User: The target is an ArsR-type helix-turn-helix domain protein from Actinomycetes.

Its sequence is: MTMDDGIVLTEAARALLKALASDTRQQILMLFAGGTELTVGQVAERLELAQSAASTHLATLREGGVLTSRREWKTVYYRADRQRIGRALGDLQACLHACCPPADCSSDTCA

The starting design, a 77-residue minibinder, is: SFWENLIRRALRGRGNFEATKASLAEDLYRHIRRMIRRARGRGPSPEEDEEVKKLALEIAAIIVIYAFFQVADAKNQ

What is the site like?

Model: It is mostly helical and largely nonpolar, formed by the target stretches from L16 to G34 and A80 to P101, along with the N-terminal loop. All structures and binding effects here are computed, not measured. Each trial edits the baseline, meaning the best design so far.

User: True or false: M35E weakens binding to the target.

Model: True, predicted binding becomes far weaker. M35, on binder helix 2, rests against the target's I7, C95 and L96. The glutamate variant cannot be placed on the target reliably, plausibly because burying a charge among nonpolar side chains is costly.

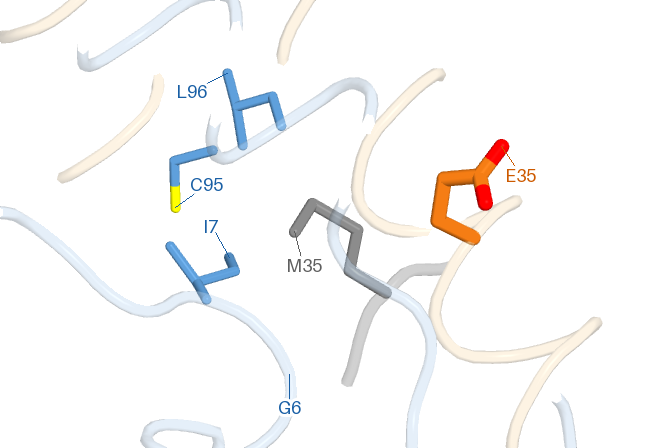
M35E beside target G6, I7, C95 and L96, with the old side chain gray, the new one orange and target residues blue. Only one of the repeated predictions is pictured each time, with dashes for its possible hydrogen bonds; only those that persist from model to model count as bonds in the text.

User: Does binding get worse or better with I65V?

Model: Far worse, by prediction. I65, on binder helix 3, fits against target Q26, L29 and M30. Valine is only one carbon smaller, yet no dependable bound arrangement emerges, which suggests that this spot needs to be closely filled.

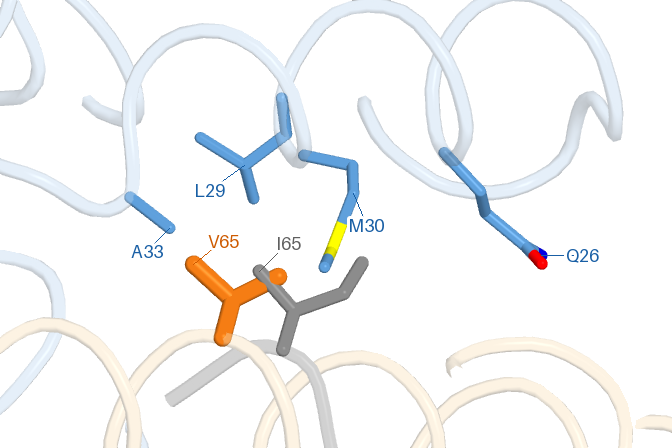
I65V with target Q26, L29, M30 and A33.

User: Does the F68M variant still hold onto the target as well as before?

Model: Yes, and it is predicted to hold far better, so it becomes the baseline. On binder helix 3, F68 meets target M30 and A33, whereas methionine keeps only M30. Binder Q70 also loses its hydrogen bond to target R82. These losses don't explain the gain, though a flexible chain may settle against M30 more easily than a rigid ring.

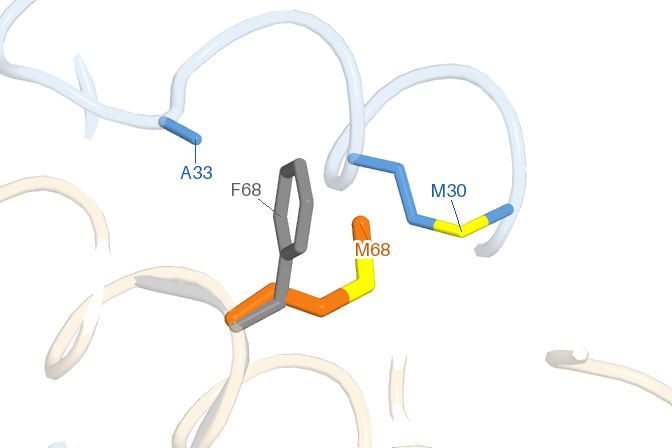
F68M with target M30 and A33.

User: True or false: adding L28M makes a weaker binder.

Model: True, computed binding weakens, and leucine stays. L28 on binder helix 2 only grazes target L96, while methionine presses against it. However, binder M35 loses target C95 and binder I59 loses target L92, so the longer chain may gain its contact at the expense of nearby packing.

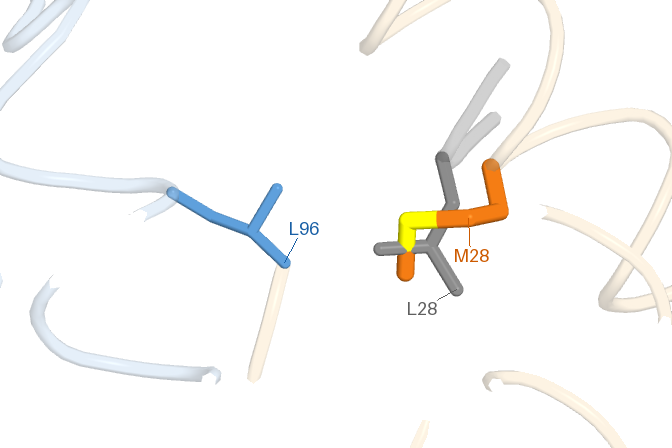
L28M with target L96.

User: Can you tell me whether binding gets worse or better with I62Y?

Model: Worse, according to the prediction. I62 on binder helix 3 nestles against target L16, L17 and L20. Tyrosine gives up L17, reaches target I85, A88, L89 and L92, and hydrogen-bonds to the backbone of I85 and L89. Contacts shift elsewhere too: binder I59 replaces L55 against target L17, and binder N76 loses its hydrogen bond to target G34. The bulky ring may be nudging the helix out of position.

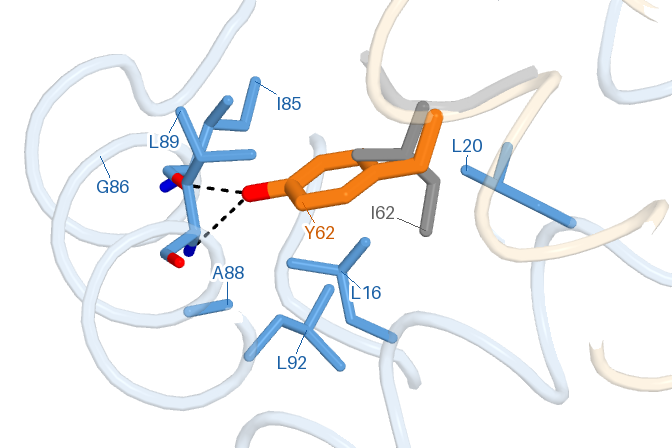
I62Y among target L16, L20, I85, A88, L89 and L92.

User: Does the I36V variant hold on as well as the baseline?

Model: Yes, about as well in the modelled complex, so the baseline stands. I36 on binder helix 2 merely brushes target D5 and I7, and valine still brushes I7. So light a contact probably leaves little to lose.

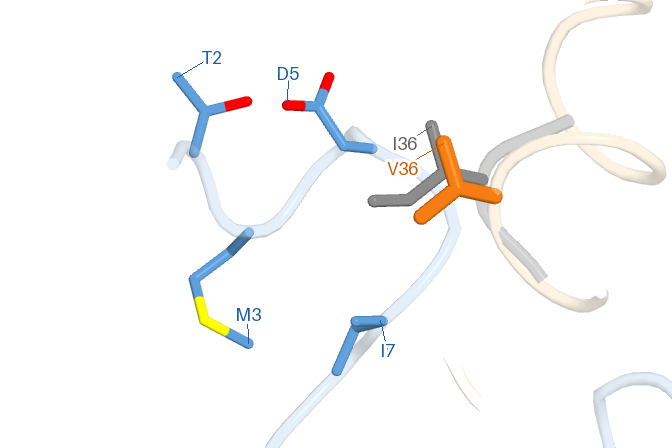
I36V near target T2, M3, D5 and I7.

User: True or false: E51M loosens the binder's grip.

Model: True, it is expected to bind more weakly. E51 on binder helix 3 hydrogen-bonds to the backbone of target M1, while methionine finds no lasting partner. Binder W3 gains a hydrogen bond to target Q93, but binder M35 and I59 part from target C95 and L92, respectively. Glutamate may help steady this edge of the baseline's interface.

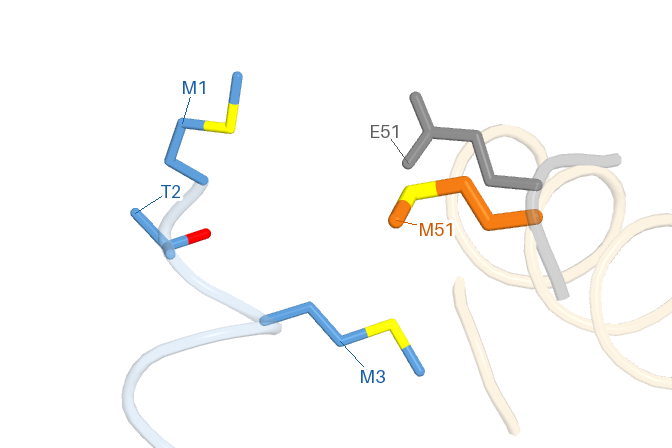
E51M near target M1, T2 and M3.

User: Is binding worse or better with A39G?

Model: Predicted binding is worse. A39 on binder helix 2 lightly touches target D5 and G6, and glycine retains only the touch on D5. That hardly explains the result, but glycine's flexibility tends to destabilize helices and may do so here.

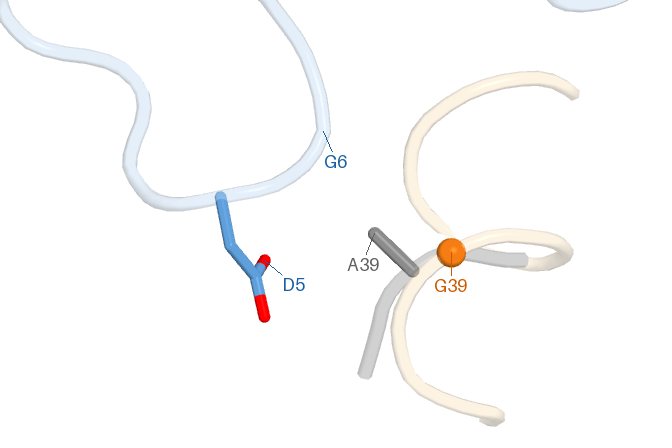
A39G near target D5 and G6.

User: Does the binder hold on as well with R38A?

Model: Yes, computed binding is about the same, and the baseline keeps arginine. R38 on binder helix 2 skims target A98 through P101 and D104. Alanine makes no persistent contact, while binder R40 comes to rest on target D5. Those glancing arginine contacts seem dispensable.

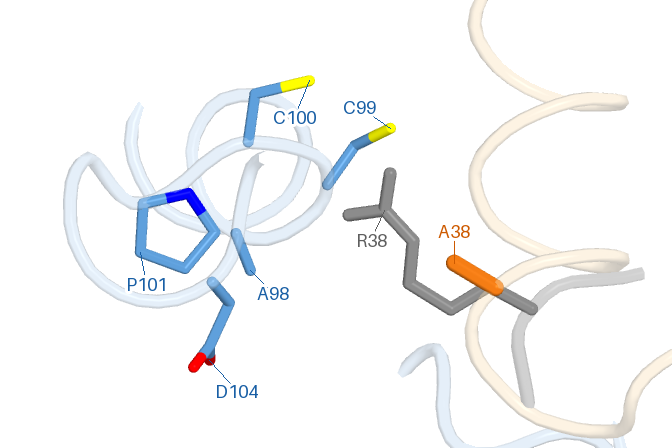
R38A near target A98, C99, C100, P101 and D104.

User: True or false: D73Y makes the design a weaker binder.

Model: True, and the predicted loss is large. D73 on binder helix 3 forms a salt bridge with target R82. Tyrosine lies against that arginine but cannot pair with its charge, which is the likely cost. Binder I59 and Y66 also lose target L92 and I85, respectively, although binder W3 gains a hydrogen bond to target Q93.

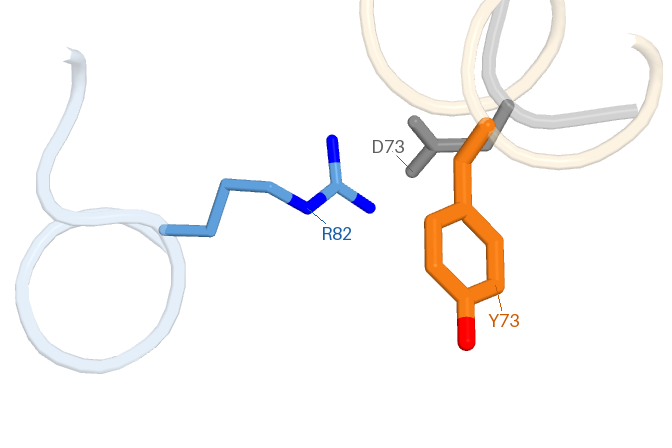
D73Y with target R82.

User: Does F17M make binding worse or better?

Model: Much worse, as modelled. Both side chains reach target M30 from binder helix 2. With methionine, however, binder K21 loses its salt bridge to target D23 and binder Y66 leaves target I85, while binder V52 and L55 pick up target M3. The ring may brace the binder in an orientation that methionine cannot maintain.

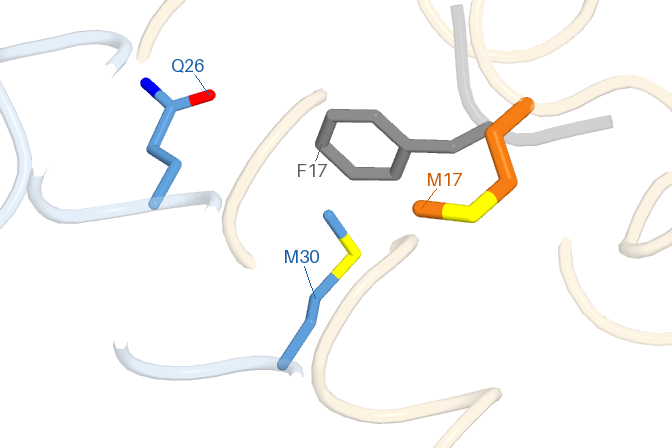
F17M with target Q26 and M30.

User: Does the R40K variant keep its hold on the target?

Model: Yes, it is expected to hold about equally well, leaving the baseline unchanged. R40 on binder helix 2 has a salt bridge with target D5, which lysine only just reaches. Meanwhile, binder Q70 regains its hydrogen bond to target R82. Either that compensates, or a bridge to this loop is worth little.

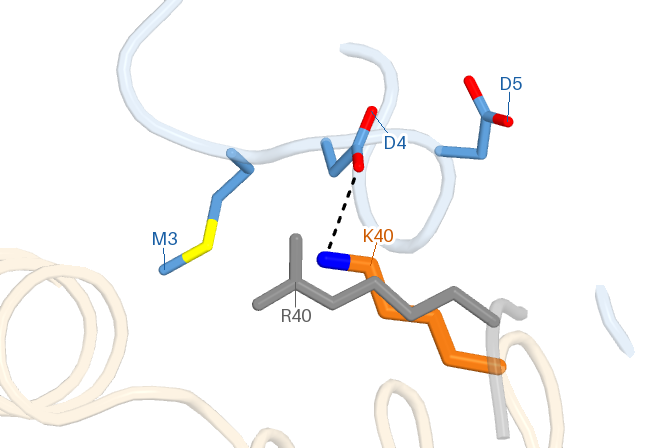
R40K near target M3, D4 and D5.

User: True or false: I62N weakens binding.

Model: True, predicted binding falls sharply. Binder I62 sits against target L16, L17 and L20, whereas the asparagine variant yields no trustworthy complex. Leucine side chains offer a polar amide no hydrogen bonds to replace those it makes with water, a likely reason for the loss.

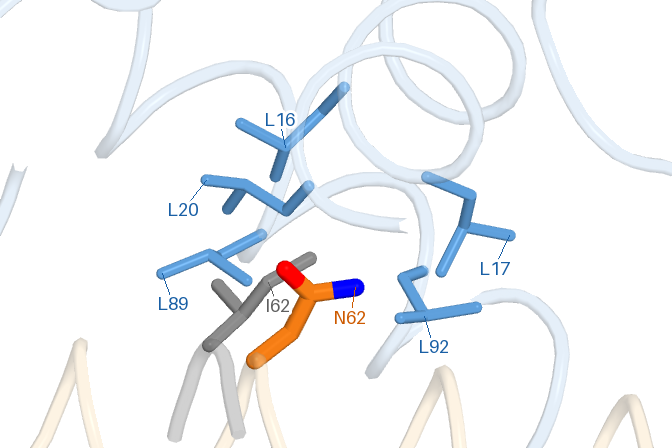
I62N among target L16, L17, L20, L89 and L92.

User: Can you tell me whether E58T makes binding worse or better?

Model: Better, by prediction, so E58T joins F68M in the baseline. E58 on binder helix 3 lies against target A21. Threonine instead meets target L17 and L20, and binder I59 also gains L17. A short, uncharged side chain with a methyl group probably suits these leucines better than a carboxylate.

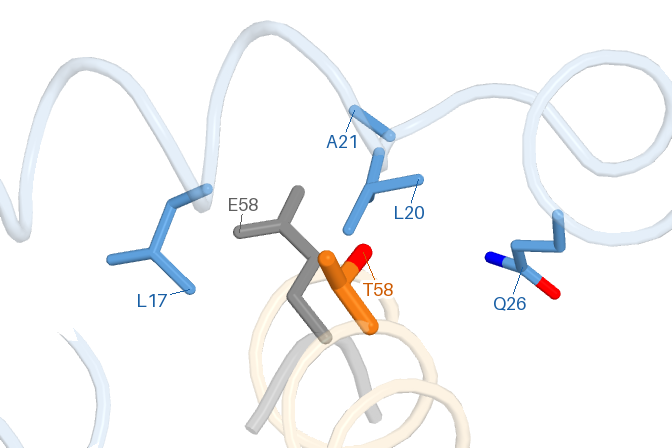
E58T with target L17, L20, A21 and Q26.

User: Does this baseline hold on as well with R38K?

Model: Yes, modelled binding hardly moves, and the edit is not carried forward. Arginine on binder helix 2 now hydrogen-bonds to the backbone of target C99, and lysine does likewise. Given the earlier alanine result, this position appears tolerant.

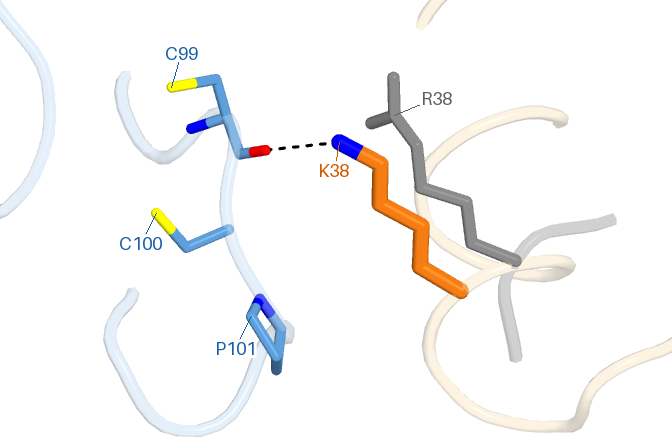
R38K near target C99, C100 and P101.

User: True or false: I62A makes a weaker binder.

Model: False; predicted binding barely shifts, and the baseline keeps isoleucine. Binder I62 now contacts target L16, L20 and L89, which alanine scarcely reaches. Binder W3 gains target L92, while binder I59 loses target L17. Taken with tyrosine and asparagine, this suggests that lost volume is easier to tolerate here than bulk or polarity, though only alanine is tried alongside T58.

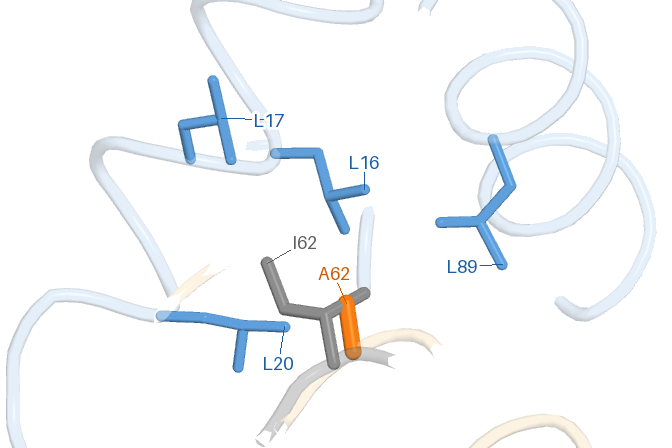
I62A among target L16, L17, L20 and L89.

User: Is binding worse or better with W3Y?

Model: Most likely neither, as computed, so tryptophan stays. W3 on binder helix 1 covers target L89, Q93 and L96 and hydrogen-bonds to Q93. Tyrosine loses L89 and that bond, but binder L28 gains target L96 and binder R38 gains target P101, perhaps making up the difference.

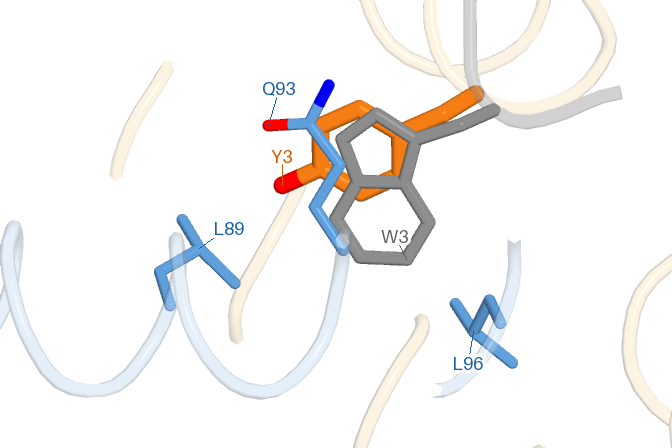
W3Y with target L89, Q93 and L96.

User: Which design ranks best overall?

Model: The one carrying F68M and E58T, which is predicted to bind far better than the start and has a confidently modelled interface.

Its sequence is: SFWENLIRRALRGRGNFEATKASLAEDLYRHIRRMIRRARGRGPSPEEDEEVKKLALTIAAIIVIYAMFQVADAKNQ

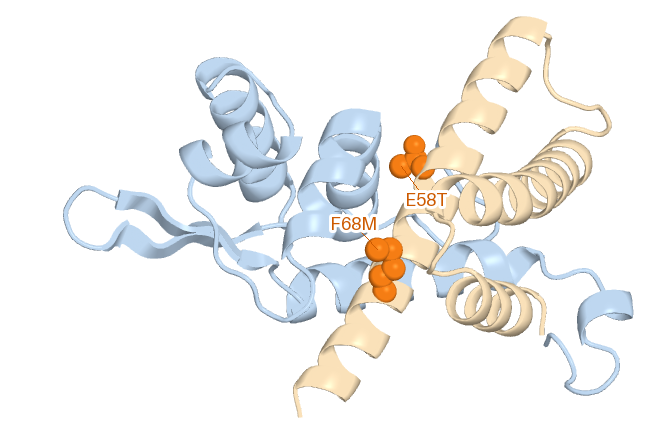
The whole final complex, with the target pale blue, the binder pale orange and the side chains from F68M and E58T as orange spheres.

User: What does this target want from a binder?

Model: The predictions favor a closely fitted, mostly nonpolar face on binder helix 3. That means threonine at 58 against target L17 and L20, isoleucine at 65 against Q26, L29 and M30, and methionine at 68 against M30. Binder position 62 suits a nonpolar side chain of modest size, isoleucine or, at least alongside T58, alanine. Binder Y66 and F69 extend this face, though no trial tests them.

On binder helix 2, they favor phenylalanine at 17 and methionine at 35. Among polar contacts, they favor binder D73 opposite target R82, and glutamate over methionine at 51, although its hydrogen bond is not seen in the final complex. Binder positions 3, 36, 38 and 40 tolerate the replacements tried.

The predictions argue against a negative charge at binder position 35, a polar amide or bulky ring at 62, a shorter chain at 65, methionine at 17 or 28, glycine at 39, and trading the salt bridge at 73 for aromatic packing.